Reshaping a nanobody against CbpM

The target was the chaperone modulator CbpM from Burkholderiales, possibly a single domain of it: MSQPPTDRPVGILVEEQIELSIDELGRACRCSGDWIVTLVREGVLEPADLHGGEWRFGGSALKRARRATRLLRDLELDVTGLALALDLLDRIDTLQQRLAELEHRGLPPPS

The starting binder was this nanobody, numbered sequentially along its chain: QVQLQESGGGLVQPGGSLRLSCAASGSISGINWMGWYRQAPGKQREQVATIISEDLTRYADSVKGRFTISRDNAKNTVYLQMNSLKPEDTAVYYCNANLDVGIFSSETSWGQGTQVTVSS

Predicted structure:
Amino acid sequence: MSQPPTDRPVGILVEEQIELSIDELGRACRCSGDWIVTLVREGVLEPADLHGGEWRFGGSALKRARRATRLLRDLELDVTGLALALDLLDRIDTLQQRLAELEHRGLPPPS
Amino acid sequence: QVQLQESGGGLVQPGGSLRLSCAASGSISGINWMGWYRQAPGKQREQVATIISEDLTRYADSVKGRFTISRDNAKNTVYLQMNSLKPEDTAVYYCNANLDVGIFSSETSWGQGTQVTVSS
């Protein structure tokens, strides 16, 4: 994340202002702390920091964990399928951002 | 697509109270967090309070015990009850939210800001 949006206060990355422990993230996602640990070990989540030997999670991890938990509930994916689904969703987000940029420049969207 | 509309700012005497409201509108399927930041003249913007769930709130040390954040999920609205206001609380207060706007995406949005002035 190299630049904030133009309507954003300068120098604030809101995702970095949020700091959650494993147990807090589990509560926010209605899942167990053990499941959060599994997601980190499988590379689905990345903790933002370590404090006293404990993982801390920011807003980006919160969003991704909530999305992951909903996908599991709705689609009954295993962890490998979950990781693939999340990567595909990230790619869709990227493509949608590029499409919005092209429309801003007055270029027609790809059909 | 998501818009945040703030209300409740104004001029108040020290020791007074204000209640800020911020309503999110648009196609919203979920709330990841909502909260309040403030920026005083000549200072950097700072977190005031954030609500992630009913049992998961965060407050700046300077406002603990005086300010209360709450959320009405049915209305996609966050409130900041500000009691025992002090002159150092004078700032522009900004609503912030990260909201799910579809199956695939979320948006971080900011309000326009509402001025809170605490002076006699």
């Amino acid at each position: 994340m190299s630049q904030p949006p133009t309507d954003r206060p300068v120098g604030i990355l809101v995702e970095e202002q949020i700091e959650l422990s494993i147990d807090e993230l589990g509560r926010a996602c209605r899942c167990s702390g053990d499941w959060i640990v599994t997601l980190v070990r499988e590379g689905v989540l990345e903790p933002a920091d370590l404090h006293g030997g404990e993982w801390r999670f920011g807003g980006s991890a919160l969003k991704r964990a909530r999305r992951a938990t909903r996908l599991l509930r709705d689609l009954e994916l295993d962890v490998t399928g979950l990781a693939l689904a999340l990567d595909l969703l990230d790619r869709i987000d990227t493509l949608q951002q590029r499409l919005a940029e092209l429309e801003h420049r007055g270029l027609p969207p790809p059909s | 697509q998501v818009q945040l509309q703030e209300s409740g700012g104004g001029l108040v005497q020290p020791g007074g109270s204000l209640r800020l409201s911020c309503a999110a509108s648009g196609s919203i399927s979920g709330i990841n967090w909502m909260g309040w930041y403030r920026q005083a003249p000549g200072k950097q913007r700072e977190q005031v309070a954030t609500i992630i769930s009913e049992d998961l709130t965060r407050y700046a040390d300077s406002v603990k015990g005086r300010f209360t954040i709450s959320r009405d999920n049915a209305k996609n609205t966050v409130y900041l009850q500000m009691n025992s206001l002090k002159p150092e609380d004078t700032a522009v207060y900004y609503c912030n939210a990260n909201l799910d706007v579809g199956i695939f995406s979320s948006e971080t949005s900011w309000g326009q800001g509402t001025q809170v002035t605490v002076s006699s």

All structures and binding effects here were predicted by computer rather than measured.

The first mutant changed serine 53 to isoleucine in CDR2 and asparagine 98 to glycine in CDR3. The serine had no steady partner, while the asparagine lay against the target's Lys63. The pair was computed to be favorable and became the current lead. Ile53 settled on the target's Arg27 and Ala28, and Gly98 made no lasting contact. The added nonpolar surface may have helped, though the two changes were not separated.

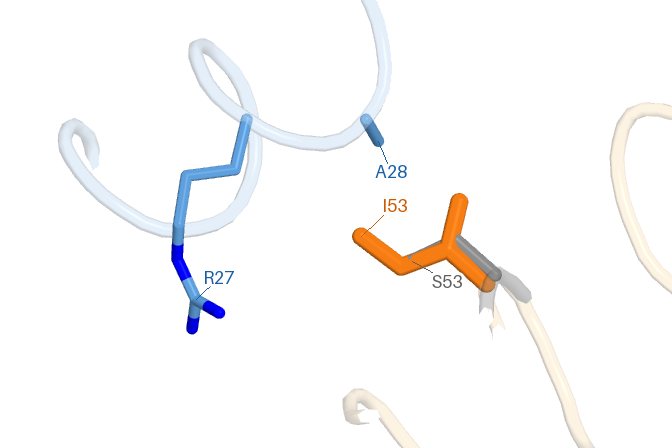
Serine 53 to isoleucine beside the target's Arg27 and Ala28, with the old side chain gray, the new one orange and target residues blue. Here and below, any dashes link polar atoms that lie close in one sampled model; the text counts only contacts that most of the models share.

Next came asparagine 32 to glutamine in CDR1, with phenylalanine 104 to leucine and threonine 108 to phenylalanine in CDR3. On the target, the asparagine touched Leu62 and Lys63 and hydrogen-bonded to Arg66, the phenylalanine met Arg67 and Leu89, and the threonine hydrogen-bonded to Glu15. This mutant was computed to be strongly unfavorable. No reliable complex emerged, so the responsible change could not be identified.

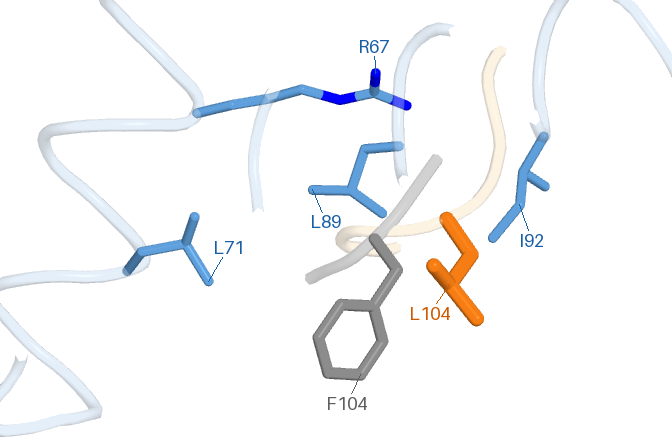
Phenylalanine 104 to leucine, with the target's Arg67, Leu71, Leu89 and Ile92.

Another mutant took isoleucine 31 to glutamine in CDR1 and leucine 56 to tryptophan in CDR2. The isoleucine's backbone bonded to the target's Arg66, and the leucine rested on its Leu20 and Glu24. The computed effect was highly unfavorable, again without a dependable pose. Tryptophan may have been too bulky, but that was only a guess.

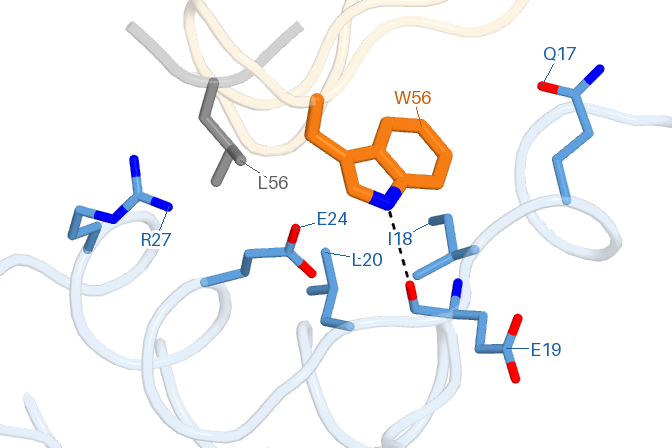
Leucine 56 to tryptophan, near the target's Leu20, Glu24 and Arg27.

Asparagine 32 to methionine was then combined with asparagine 96 to valine and phenylalanine 104 to methionine. Asn96, in CDR3, touched the target's Val14, and the other two had the partners just described. Together they were computed to be very unfavorable, and the binder could not be placed with confidence. Both mutants that lacked Asn32 had now fared badly, although both also altered position 104.

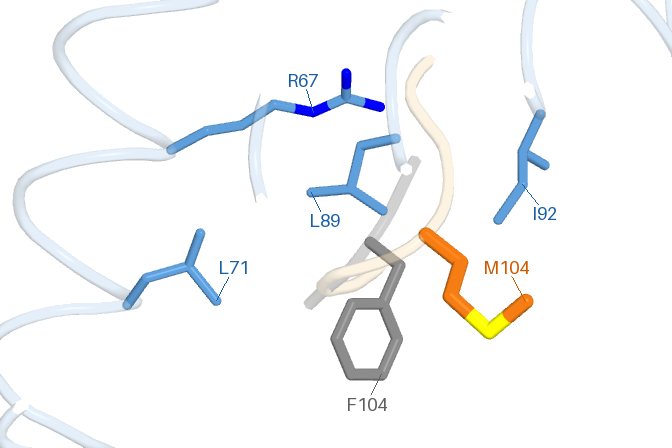
Phenylalanine 104 to methionine, with the target's Arg67, Leu71, Leu89 and Ile92.

In CDR3, isoleucine 103 to leucine came with phenylalanine 104 to alanine. The isoleucine grazed the target's Arg67 and Arg70, while the phenylalanine bonded to Arg67 through its backbone and leaned on Leu89. The result was computed to be neutral, and the current lead stayed. Leu103 found no stable partner, but Ala104 kept the backbone bond and touched the target's Ile92. The aromatic ring appeared dispensable.

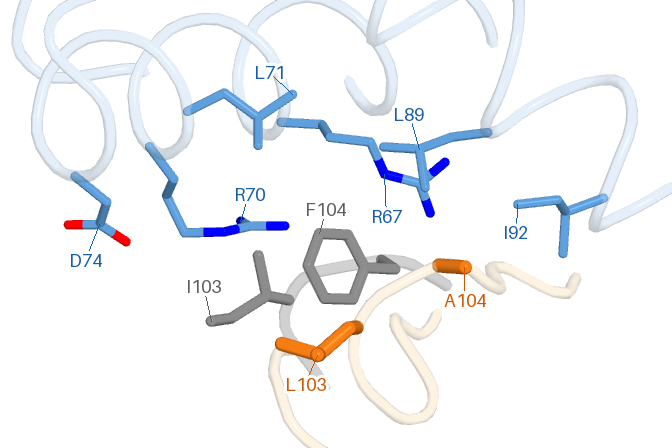
Phenylalanine 104 to alanine and isoleucine 103 to leucine, near the target's Arg67, Arg70, Leu89 and Ile92.

Phenylalanine 104 to alanine returned alongside arginine 58 to lysine in CDR2, aspartate 100 to glutamate in CDR3 and threonine 108 to asparagine. The arginine engaged the target's Glu24 and Glu19 backbone, the aspartate paired with its Arg70, and the threonine bonded to its Glu15. Computed to be favorable, this mutant became the current lead. Lys58 kept both links and Ala104 behaved as before. Asn108 lay against the target's Val14, and Glu100 switched its salt bridge to Arg67. Glutamate's longer reach may have suited this basic patch, but no change could take sole credit.

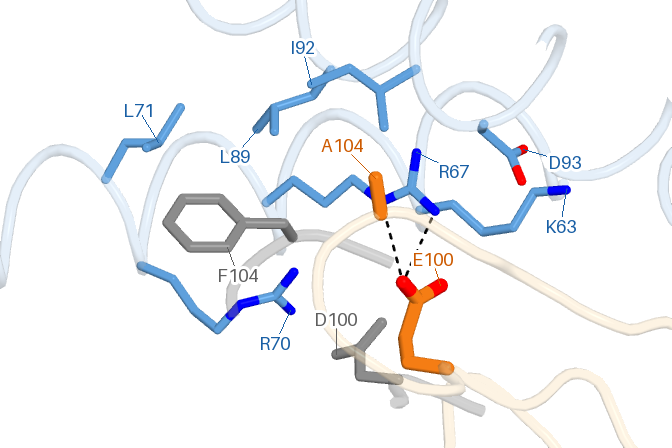
Phenylalanine 104 to alanine and aspartate 100 to glutamate, near the target's Arg67, Arg70, Leu89 and Ile92.

The following mutant carried isoleucine 28 to phenylalanine in CDR1, isoleucine 53 to serine and lysine 58 to arginine. Ile28 had no steady contact, Ile53 covered the target's Arg27 and Ala28, and Lys58 held its Glu19 and Glu24. The set was computed to make little difference and was not kept. Phe28 and Ser53 were both unengaged, while Arg58 matched the lysine's bonds. Packing at 53 therefore seemed optional, at least in this combination.

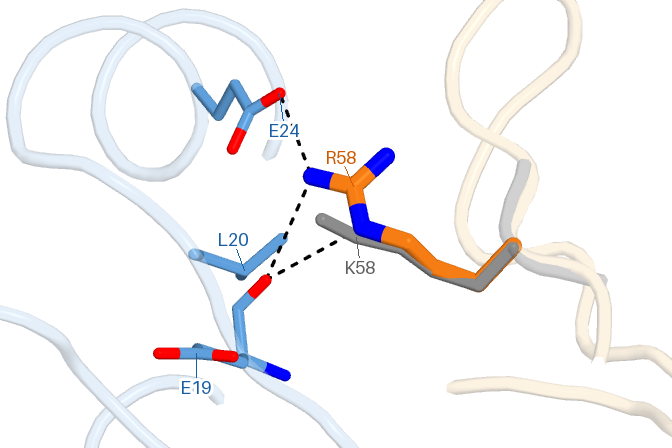
Lysine 58 to arginine, with the target's Glu19, Leu20 and Glu24.

Then came isoleucine 31 to alanine, glycine 98 to asparagine and isoleucine 103 to leucine. Ile31 bonded through its backbone to the target's Arg66, the glycine had no regular partner, and Ile103 brushed the target's Arg70 and Leu89. These changes were computed to be favorable and gave the new current lead. Ala31 and Asn98 made only glancing contacts, but Leu103 nestled against the target's Leu89. The binder's Trp33, Gln47 and Asp55 also gained contacts with the target's Leu62, Gln17 and Arg27, respectively, so the benefit may have been spread across the interface.

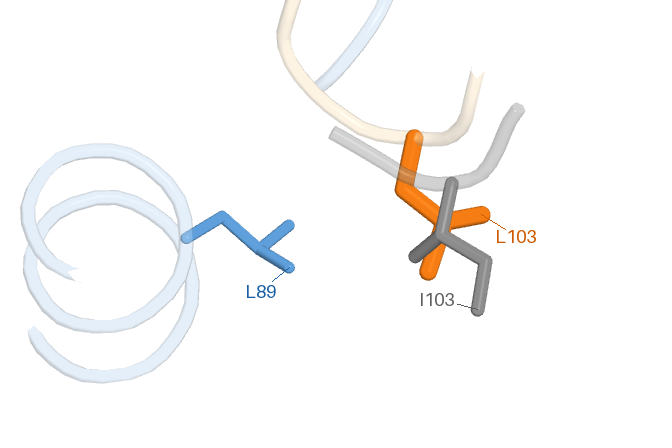
Isoleucine 103 to leucine, beside the target's Leu89.

One mutant combined lysine 58 to glycine, glutamate 100 to leucine, leucine 103 to alanine and alanine 104 to isoleucine. The lysine and glutamate formed salt bridges with the target's Glu24 and Arg67, and the other two met its Leu89. The computed outcome was unfavorable. Ile104 preserved the alanine's contacts, but Gly58 lost its partners, and Leu100 and Ala103 merely skimmed the target's Arg70. Removing both charge pairs was a likely cost.

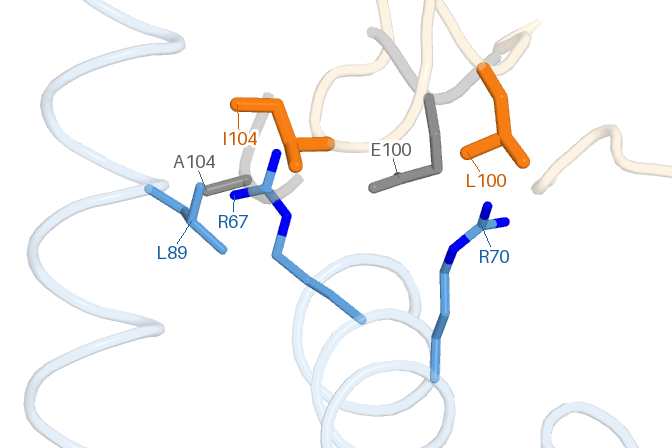
Alanine 104 to isoleucine and glutamate 100 to leucine near the target's Arg67, Arg70 and Leu89, with the old binder overlaid on the new pose.

Leucine 56 to histidine was tried with serine 105 to asparagine in CDR3. The leucine lay on the target's Glu24, and the serine lightly touched its Arg67 and Asp93. This pair was computed to be strongly unfavorable. His56 gained a hydrogen bond to Glu24, and Asn105 only grazed Arg67. However, the pose shifted, and the binder's framework Tyr37 left the target's Val14 and Gln17. The new bond apparently could not offset that displacement.

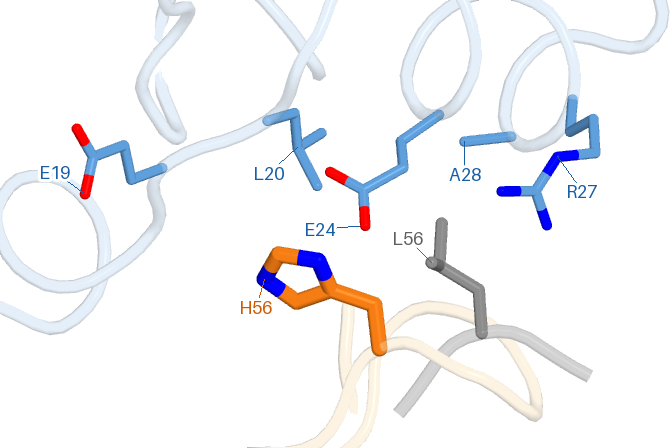
Leucine 56 to histidine, near the target's Leu20, Glu24 and Ala28.

Within CDR2, isoleucine 52 to leucine accompanied lysine 58 to arginine. The isoleucine sat on the target's Leu20 and Leu62, and the lysine bound its Glu19 and Glu24. The mutant was computed to be unfavorable. Both replacements kept those partners, but the binder's Asn32 lost its backbone bond to the target's Arg66, and two contacts with the target's Arg27 disappeared. Since Arg58 had been tolerated earlier, the altered shape at 52 was the likelier cause.

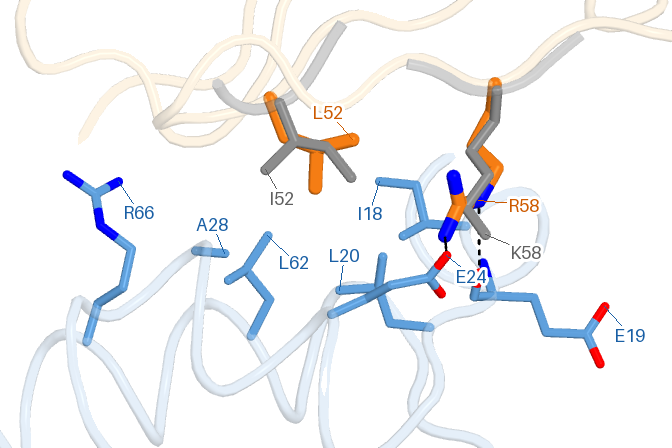
Isoleucine 52 to leucine and lysine 58 to arginine, near the target's Glu19, Leu20, Glu24 and Leu62.

Isoleucine 52 to valine was paired with aspartate 55 to arginine, also in CDR2. The isoleucine touched those same two leucines, and the aspartate's backbone bonded to the target's Arg27. Here the computed effect was unfavorable. Val52 retained its partners, but Arg55 put a positive charge near the target's Arg30, and the binder's Asn32 again lost its backbone bond. Repulsion and a looser fit at 52 could both have contributed.

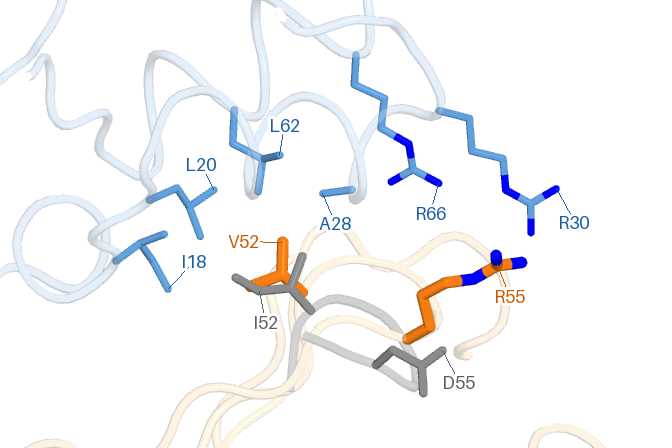
Isoleucine 52 to valine and aspartate 55 to arginine, near the target's Leu20, Arg30 and Leu62.

The next changes were asparagine 32 to proline and glutamate 100 to aspartate. The asparagine touched the target's Lys63 and bonded through its backbone to Arg66, while the glutamate paired with Arg67. They were computed to be highly unfavorable. Pro32 simply rested on the target's Arg66, and Asp100 returned to Arg70. Proline's rigid ring may have distorted CDR1, consistent with the poor showing of the other mutants lacking Asn32.

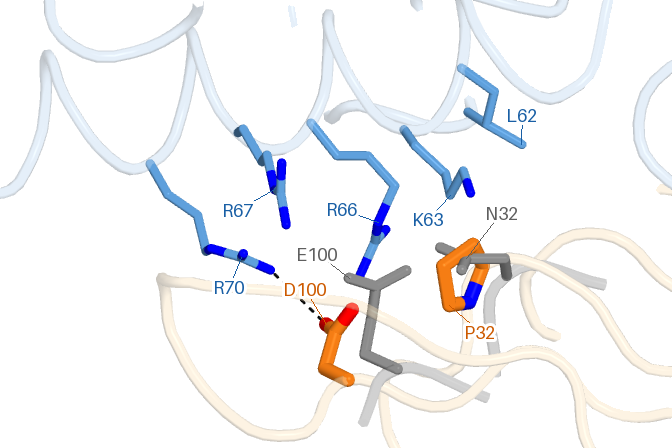
Asparagine 32 to proline and glutamate 100 to aspartate, near the target's Lys63, Arg66, Arg67 and Arg70.

A further mutant brought aspartate 55 to glycine, asparagine 98 to aspartate, glutamate 100 to aspartate and alanine 104 to aspartate. On the target, the old residues met Arg27, the fringes of Glu15 and Lys63, Arg67, and Arg67 with Leu89, respectively. The combination was computed to be unfavorable. Gly55 kept its backbone bond, and the new aspartates all formed salt bridges. Yet Asp98 sat near the target's Glu15, and Asp104 near its Asp90 and Asp93, so repulsion probably outweighed those gains.

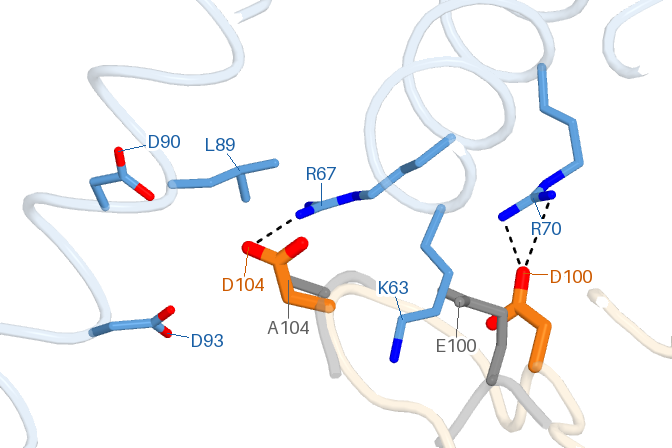
Alanine 104 to aspartate and glutamate 100 to aspartate, near the target's Arg67, Arg70, Asp90 and Asp93.

Asparagine 96 to serine and asparagine 98 to serine were tested together. The former asparagine touched the target's Val14, and the latter skirted its Glu15 and Lys63. Shortening them was computed to be unfavorable. Ser96 lost Val14, and Ser98 barely reached Lys63. Because an earlier lead had tolerated glycine at 98, the lost packing at 96 seemed the better explanation.

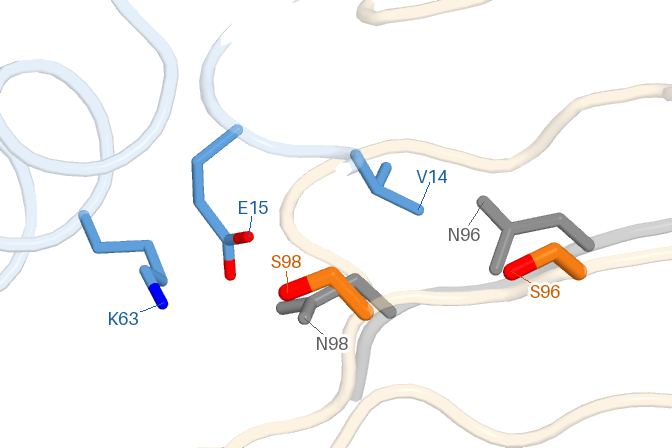
Asparagine 98 to serine and asparagine 96 to serine, with the target's Val14, Glu15 and Lys63.

Tryptophan 33 to threonine in CDR1 came with isoleucine 53 to tyrosine and asparagine 96 to valine. The tryptophan spanned the target's Val14, Glu15, Ile18, Gly59, Leu62 and Lys63, the isoleucine covered Arg27 and Ala28, and the asparagine met Val14. This mutant was computed to be very unfavorable. Val96 kept its partner, Tyr53 only brushed the target's Arg66, and Thr33 was left with Val14 and a hydrogen bond to Arg66. Losing the broad indole ring probably mattered most.

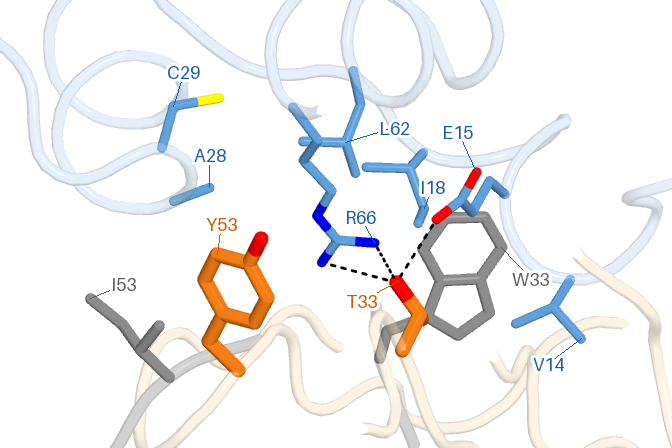
Tryptophan 33 to threonine and isoleucine 53 to tyrosine, near the target's Val14, Ile18, Leu62 and Arg66.

The best design was thus the eighth mutant, which carried Ala31, Ile53, Lys58, Glu100, Leu103, Ala104 and Asn108, with the original Asn98 restored. It was computed to be far more favorable than the start, with a confidently predicted interface.

Its sequence was: QVQLQESGGGLVQPGGSLRLSCAASGSISGANWMGWYRQAPGKQREQVATIIIEDLTKYADSVKGRFTISRDNAKNTVYLQMNSLKPEDTAVYYCNANLEVGLASSENSWGQGTQVTVSS

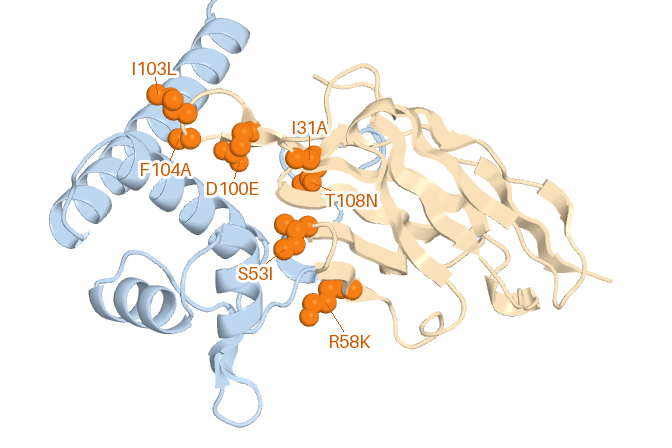
The final complex, with the target pale blue, the binder pale orange and side chains that differ from the start as orange spheres.

Although the changes always came in groups, the predictions favored a recognizable pattern. At its center were the binder's Trp33, covering a largely nonpolar patch, and Asn32, bonded to the target's Arg66. The binder's Tyr37, Asn96, Asn108 and Trp110 surrounded the target's Val14. Aliphatic side chains suited binder positions 52, 56 and 103, with isoleucine at 52 on the target's Leu20 and Leu62, leucine at 56 against Glu24, and leucine at 103 on Leu89. Alanine sufficed at 104. A positive side chain at 58 complemented the target's Glu24, and glutamate at 100 complemented its Arg67.

The predictions argued against replacing the binder's Asn32 or Trp33, reshaping 52, shrinking 96 or putting a ring at 56. They also disfavored a positive charge at 55 and acids at 98 and 104, where the target had like charges close by.